An isoleucine on a strand, with a tyrosine and a proline nearby, gives this site a hydrophobic center bordered by acidic residues. The target is the small subunit of nitrite reductase (NAD(P)H) from Paenibacillaceae, or possibly one domain of it. All structures here are computed, and every change in binding is a prediction that has not been measured.

Target: MNVTQTEVYVGQVQDFLMQIGRVVVVGDTELAIFRTSDDTLYAVENSSPHPKGGPLAEGIVSGYYLYDPLHDWKIDLRSGEVQAPDRGTAVTYPVIVEGDRVKVCLRHQAIPVELK

Starting design: SLERDKELYKALGEKYQAKLKDMVEKSGSPEELMKDPQFQKYEHLKAEAENIYMFLKQYLAAKAQ

Modelled complex:
């Protein structure tokens, strides 16, 4: 059972201001993309793992942590893991930087296999 | 837009300031409050929101020239 990944262009590195989340919509997936102070790019689904949901893109980024702007849950951007005392997991996506081009690997439901 | 983001981070700073004020008003011991991890978290978040707001304010002002 393999998960198919698709690399999707989401912009140039200079489109992402440090500490400022940017929303990018790809198909039915709404991404929040963050550039941390160490110049690393992270991508999460723009949907809080909190039971009440809500967006993540406007949250505070400090180090590799994102604080949910509605619920103040602390989320590790590297793994999506919500930090104690809260519990949950945000959906994360690998980010690939090639020169000045930024791509996100979408881990989505299996793409139907085309038999030829 | 960045102008909208600036206003959102200003509002976040105000939210965290309100949470801090409420905690101070309800606390019987300022010394123990300063050690409270939740109080420290909101102090940190307020500072970060204010830093982002000030950055965006200056960035947008410079871009308008």
């Amino acid at each position: 059972m393999n998960v198919t990944q698709t690399e999707v262009y989401v912009g140039q590195v200079q489109d992402f201001l440090m500490q400022i989340g940017r929303v990018v919509v790809v198909g039915d997936t709404e991404l929040a993309i963050f550039r941390t102070s160490d110049d690393t790019l992270y991508a999460v689904e723009n949907s809080s793992p909190h039971p009440k949901g809500g967006p993540l893109a406007e949250g505070i980024v400090s180090g590799y942590y994102l604080y949910d702007p509605l619920h103040d849950w602390k989320i590790d951007l590297r793994s999506g893991e919500v930090q104690a005392p809260d519990r949950g997991t945000a959906v994360t996506y690998p980010v690939i930087v090639e020169g000045d081009r930024v791509k996100v690997c979408l881990r989505h439901q299996a793409i139907p296999v085309e038999l030829k | 837009s960045l102008e909208r983001d600036k206003e959102l981070y200003k509002a976040l700073g105000e939210k965290y300031q309100a949470k801090l004020k409420d905690m101070v008003e309800k606390s019987g011991s300022p010394e123990e409050l300063m050690k409270d991890p939740q109080f420290q978290k909101y102090e940190h978040l307020k500072a970060e929101a204010e830093n982002i707001y000030m950055f965006l304010k200056q960035y947008l002002a410079a871009k308008a020239q």

The 65-residue minibinder meets the target with helices 1 and 3 and serves as the first lead. Each step modifies the current lead and is compared with it.

## Step 1: Y59P

The binder's Y59, late in helix 3, rests on target L17. With proline there, the design comes out about level in the prediction, and the lead is unchanged. P59 makes no lasting contact and binder L2 also leaves L17, while binder R4 pairs with target E58. This peripheral packing seems dispensable, or is offset elsewhere.

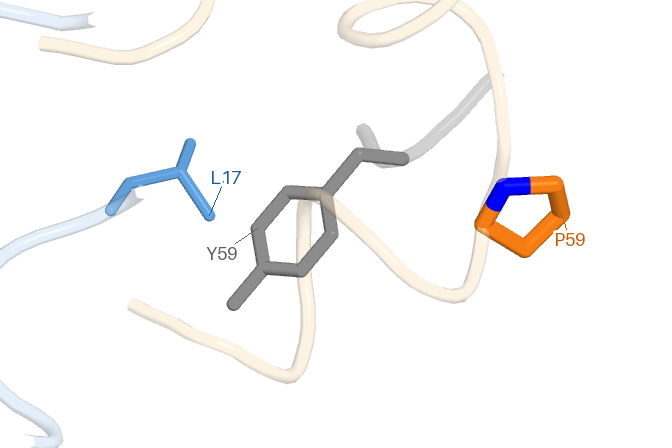
Y59P beside target L17, with the old side chain gray, the new one orange and target residues blue. In every panel, a dashed line is a polar contact in that particular model; the text follows the consensus of the predictions, so the two can differ.

## Step 2: L45M

L45, in helix 3 of the binder, lies against target I60 and Y67. The replacement comes out far ahead in the prediction and becomes the current lead. M45 keeps both partners, and binder Y16 now packs on target P69 and hydrogen-bonds to its backbone. Unbranched, flexible methionine probably fits this surface better, letting helix 1 settle.

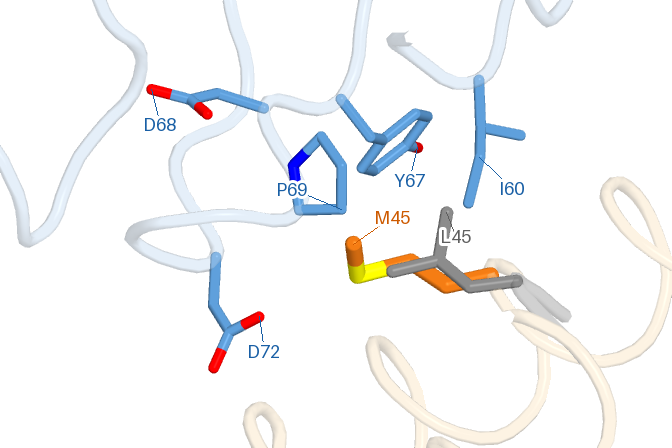
L45M with target I60, Y67, P69 and D72.

## Step 3: L12W + M45L

Binder L12, in helix 1, touches target I60 and P69, while M45 covers I60 and Y67. In the prediction, the pair comes out far behind. W12 adds a hydrogen bond to the backbone of target E58, but binder Y16 loses P69. Restoring leucine could explain the setback alone, so tryptophan's effect is unclear.

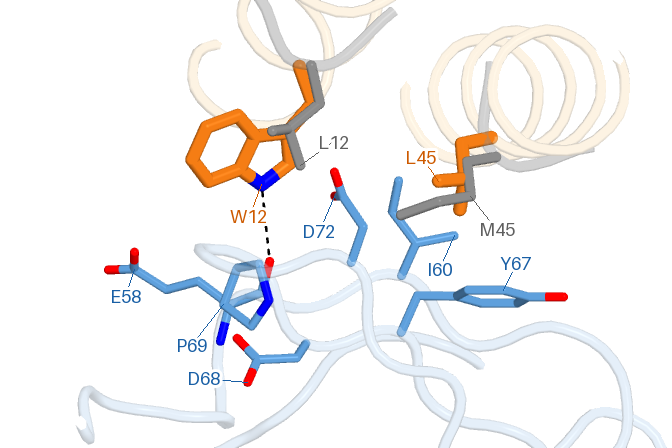
L12W + M45L with target E58, I60, Y67 and P69.

## Step 4: I52H + F55G

On helix 3, binder I52 contacts target I60 and F55 contacts L17. This variant falls far behind in the prediction. H52 shifts to target Q19 and the V61 backbone, and G55 has no stable partner. Lost hydrophobic cover and glycine's poor helix propensity may both contribute.

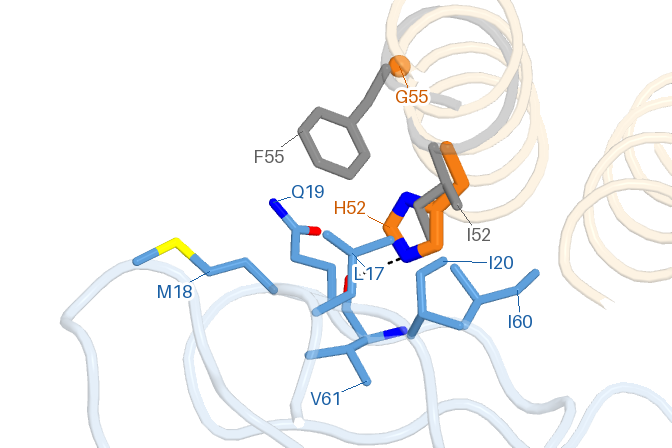
I52H + F55G with target L17, Q19, I60 and V61.

## Step 5: Y42W + L56E

Binder Y42 packs against and hydrogen-bonds to target D72, and L56 sits on I20. The prediction puts the double replacement far behind, with no reliable binding pose. Losing the hydroxyl or placing a charge against isoleucine could be responsible.

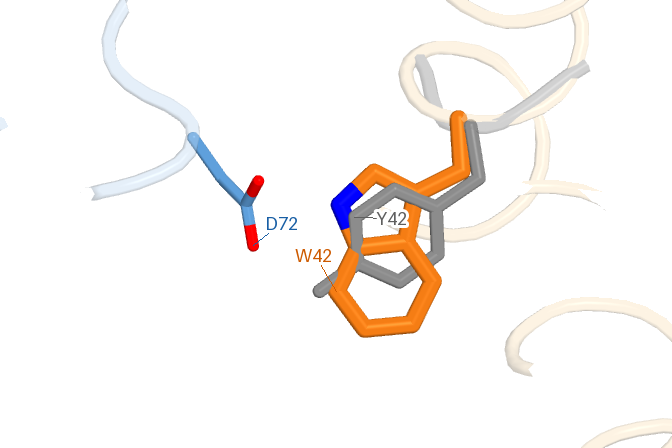
Y42W near target D72, superimposed on the lead's pose.

## Step 6: Y16W

From helix 1, binder Y16 packs on target P69 and D72, hydrogen-bonding to the backbone of P69 and to D72. Tryptophan comes out far behind in the prediction. Its placement is uncertain, but the larger ring presumably cannot reproduce the bonds of the tyrosine hydroxyl.

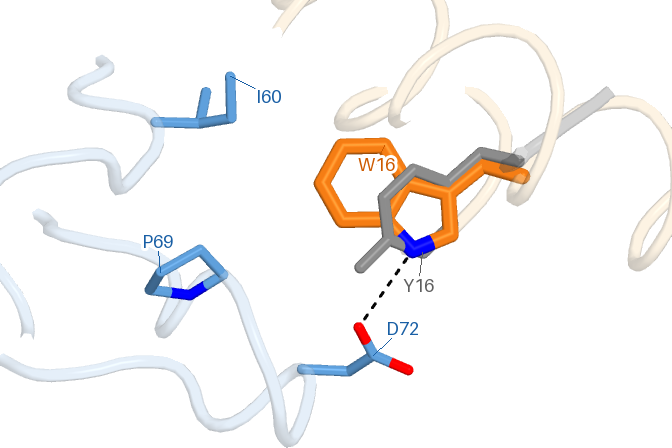
Y16W with target I60, P69 and D72.

## Step 7: K41H + M45F

Binder K41, in helix 3, lies along target Y67 and D72, bonds to the D72 backbone and forms a salt bridge with D86. M45 touches I60 and Y67. Together the replacements land far behind in the prediction, and the complex is poorly defined. Histidine lacks lysine's reach and phenylalanine is rigid, so either may matter.

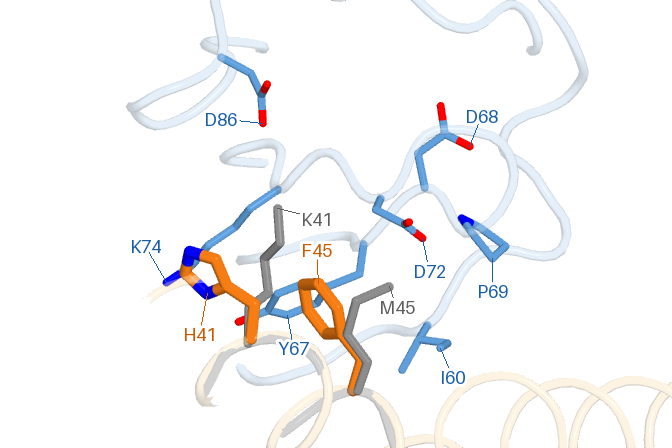
K41H + M45F near target I60, Y67, D72 and D86, superimposed on the lead's pose.

## Step 8: M45K

Lysine takes the place of binder M45 against target I60 and Y67. The design comes out far behind in the prediction and has no dependable pose. Lysine is also long and unbranched, so the likely cost is burying its charge.

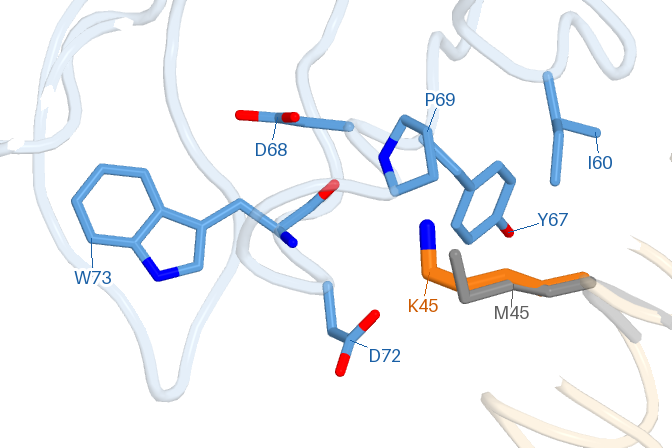
M45K near target I60 and Y67, superimposed on the lead's pose.

## Step 9: L56Q

Binder L56 meets the target loop at I20. Glutamine comes out behind in the prediction. Q56 still touches I20 and adds a hydrogen bond to the backbone of target M18, while binder Y16 loses its packing on P69. The new bond apparently does not repay the loss of a nonpolar side chain.

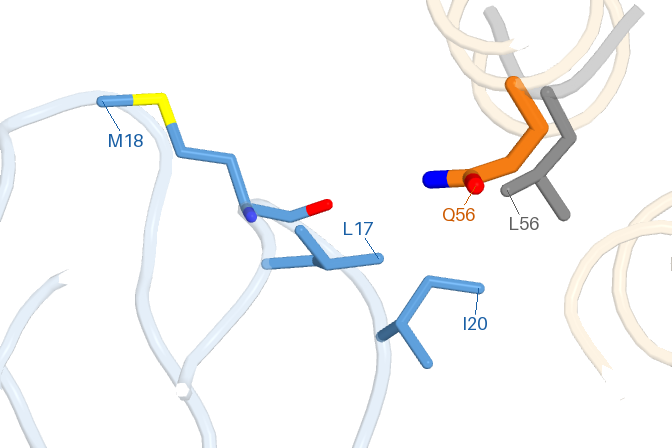
L56Q with target L17, M18 and I20.

## Step 10: A49L

The small A49, in the binder's helix 3, sits against target I60. Leucine leaves the design far behind in the prediction. L49 still touches I60, but binder L12 loses that contact and Y9 loses target G59. The added bulk probably pushes helix 1 aside.

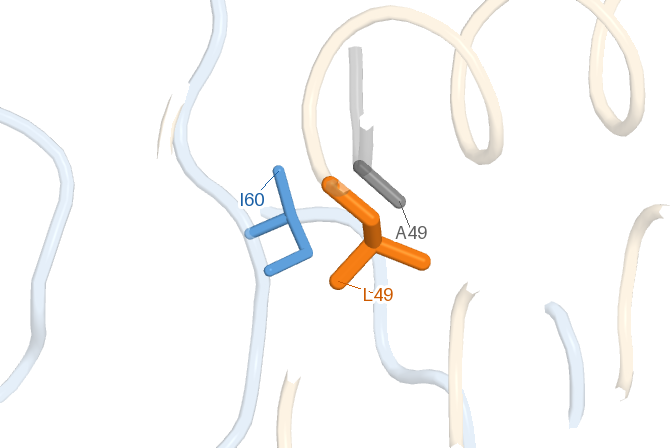
A49L with target I60.

## Step 11: Y9A + M45I

Binder Y9, in helix 1, packs on target G59 and I60 and bonds to the G59 backbone. M45 lies on I60 and Y67. The combination comes out far behind in the prediction, without a trustworthy pose. It removes a ring and introduces a branched side chain, and the effects cannot be separated.

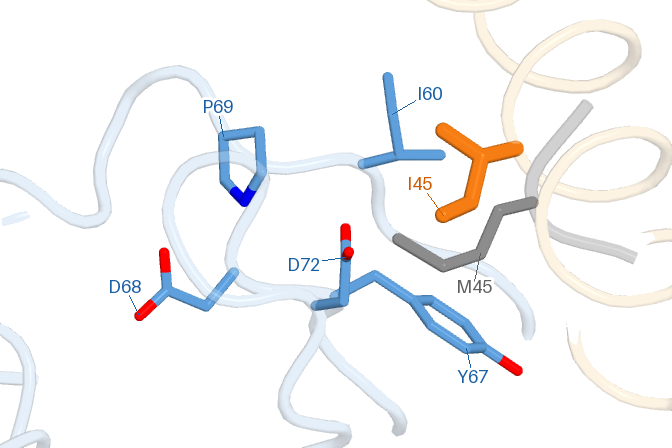
M45I with target I60, Y67 and P69.

## Step 12: M45R + E48A

Binder M45 contacts target I60 and Y67, and E48, a turn further on, contacts S62. The prediction places this variant far behind and leaves its docking unresolved. Arginine plausibly shares lysine's problem at position 45, though E48A may contribute.

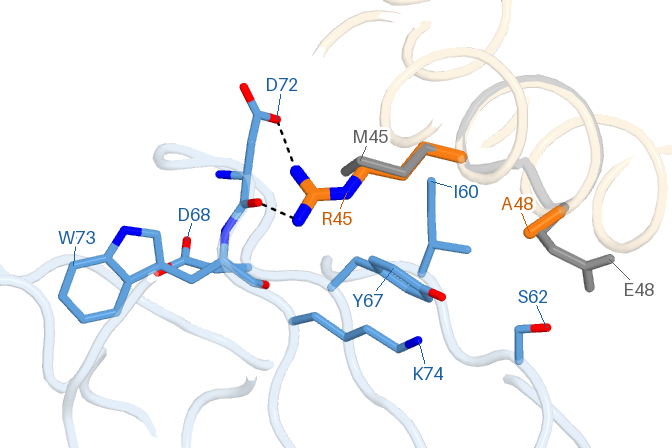
M45R + E48A with target I60, S62 and Y67.

## Step 13: K19V + I52S

Binder K19, in helix 1, forms a salt bridge with target D72, and I52 packs on I60. These replacements come out far behind in the prediction. No convincing pose emerges, perhaps because a charge pair and hydrophobic cover are removed together.

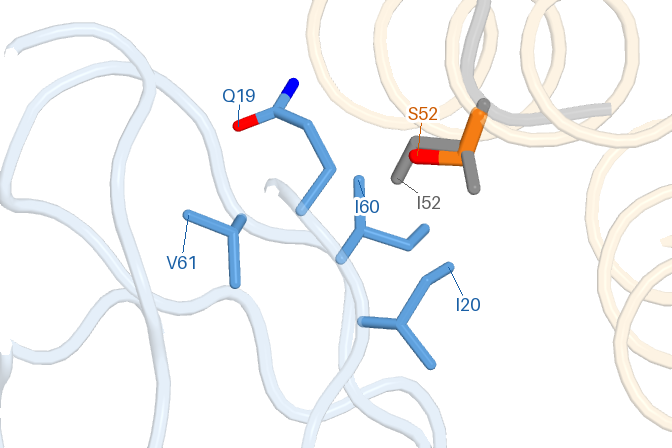
I52S near target Q19, I20 and I60, superimposed on the lead's pose.

## Step 14: K41A

Binder K41 reaches target Y67, D72 and D86. Shortened to alanine, it leaves the design far behind in the prediction. A41 has no persistent contact, and binder Y16 and Y42 lose their hydrogen bonds to P69 and D72, respectively. Lysine's length and charge seem to steady this whole acidic side.

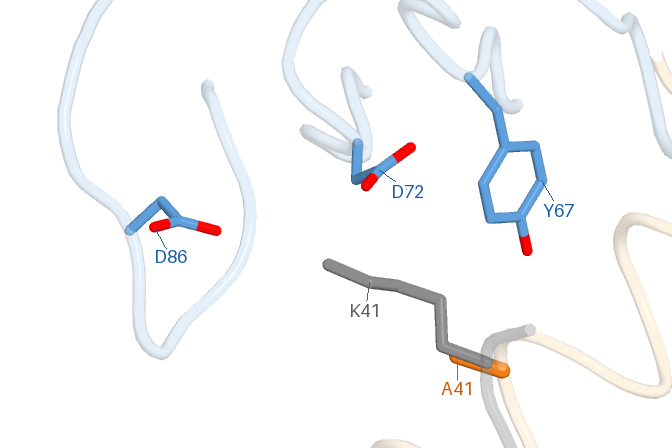
K41A with target Y67, D72 and D86.

## Step 15: A49R

Arginine replaces binder A49, which faces target I60. In the prediction it comes out far behind, with no credible pose. As with leucine, space is the likely limit, here compounded by charge.

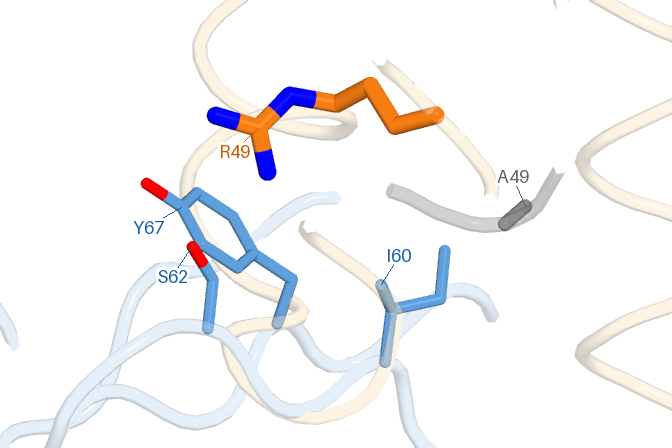
A49R near target I60, S62 and Y67, superimposed on the lead's pose.

## Step 16: M45F

Phenylalanine alone now replaces binder M45 on target I60 and Y67. It comes out far behind in the prediction and cannot be placed with confidence. This replacement could therefore account for step 7 by itself, and it suggests that shape matters here as well as hydrophobicity.

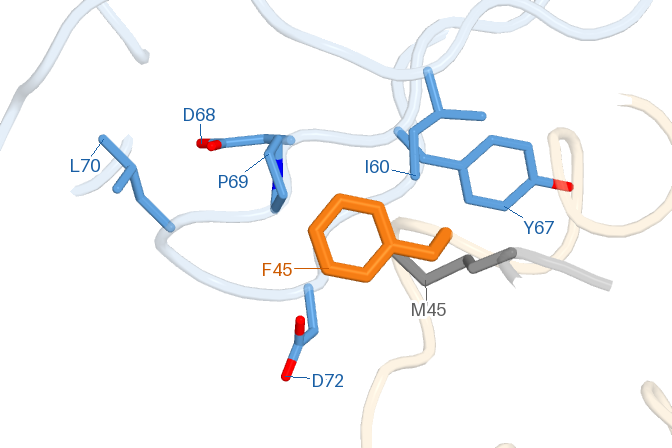
M45F near target I60, Y67 and P69, superimposed on the lead's pose.

## Step 17: L8R + H44E

Binder L8, in helix 1, touches target E58. H44, in helix 3, packs on S62 and Y67 and hydrogen-bonds to S62. The pair comes out ahead in the prediction and joins M45 in the current lead. Both keep the old contacts, with R8 adding a salt bridge to E58 and E44 a hydrogen bond to Y67. Either or both may supply the gain.

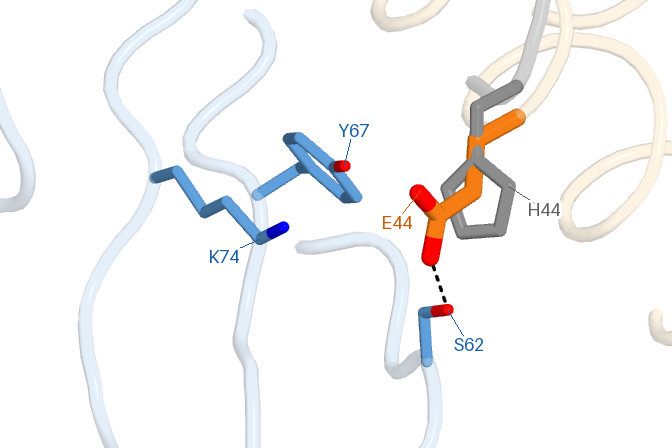
H44E with target S62, Y67 and K74.

## Step 18: I52F

In the current lead, binder I52 touches target Q19 and I60. The prediction has phenylalanine far behind. F52 keeps only Q19, and binder Y9 and Y16 lose their hydrogen bonds to the target backbone. Binder K15 and K19 gain salt bridges to D72, but these do not appear to offset a poor fit at I60.

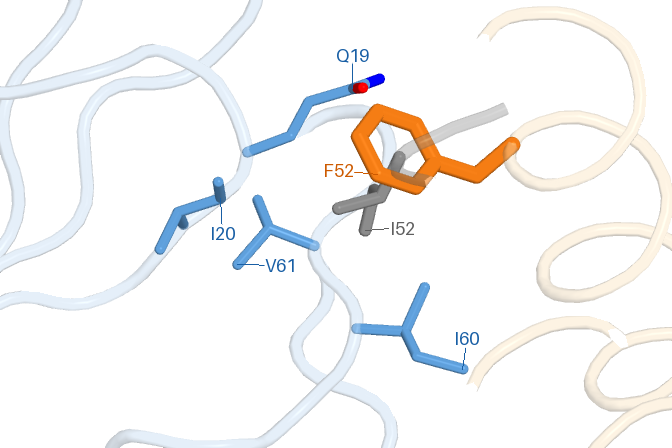
I52F with target Q19, I20, I60 and V61.

## Step 19: E44H

Binder E44 packs on and hydrogen-bonds to target S62 and Y67. Restoring histidine, with R8 retained, comes out behind in the prediction. H44 keeps everything except the bond to Y67, suggesting that a carboxylate serves these hydroxyls better. E44 thus helps in this background, while R8's separate contribution remains untested.

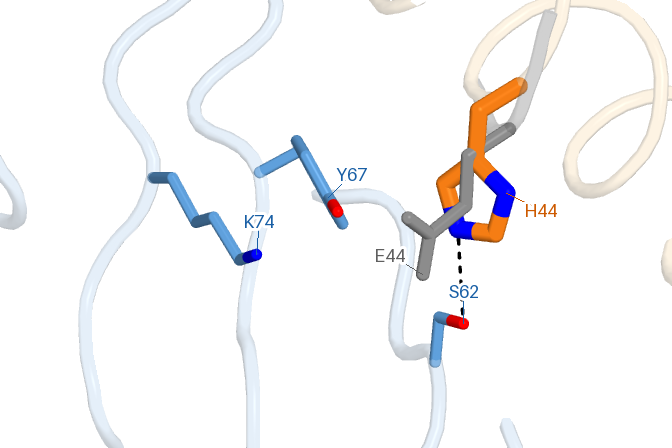
E44H with target S62, Y67 and K74.

## What the predictions favor

The best design overall carries L8R + H44E + L45M. It comes out far ahead of the start in the prediction, with a confidently modelled interface.

Final design: SLERDKERYKALGEKYQAKLKDMVEKSGSPEELMKDPQFQKYEEMKAEAENIYMFLKQYLAAKAQ

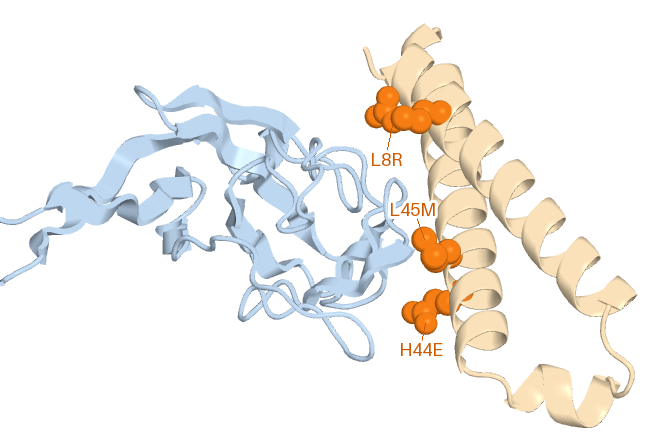
The final complex, with the target pale blue, the binder pale orange and side chains that differ from the start as orange spheres.

At the center, the predictions favor closely fitted nonpolar side chains around target I60: methionine at binder position 45, which also covers Y67, alanine at 49 and isoleucine at 52. Leucine is preferred to glutamine at 56, against target I20, whereas the contact of Y59 with L17 appears optional.

Around this center, they favor tyrosine at binder position 16 for target P69 and D72, lysine at 41 for Y67 and the nearby aspartates, and glutamate at 44 for S62 and Y67. Y9 along target G59 and R8 opposite E58 fit the modelled interface, although neither is tested alone.

The changes to avoid are charge, branching or an aromatic ring at 45, added bulk at 49 or 52, and polar contacts gained at the expense of the packing around I60.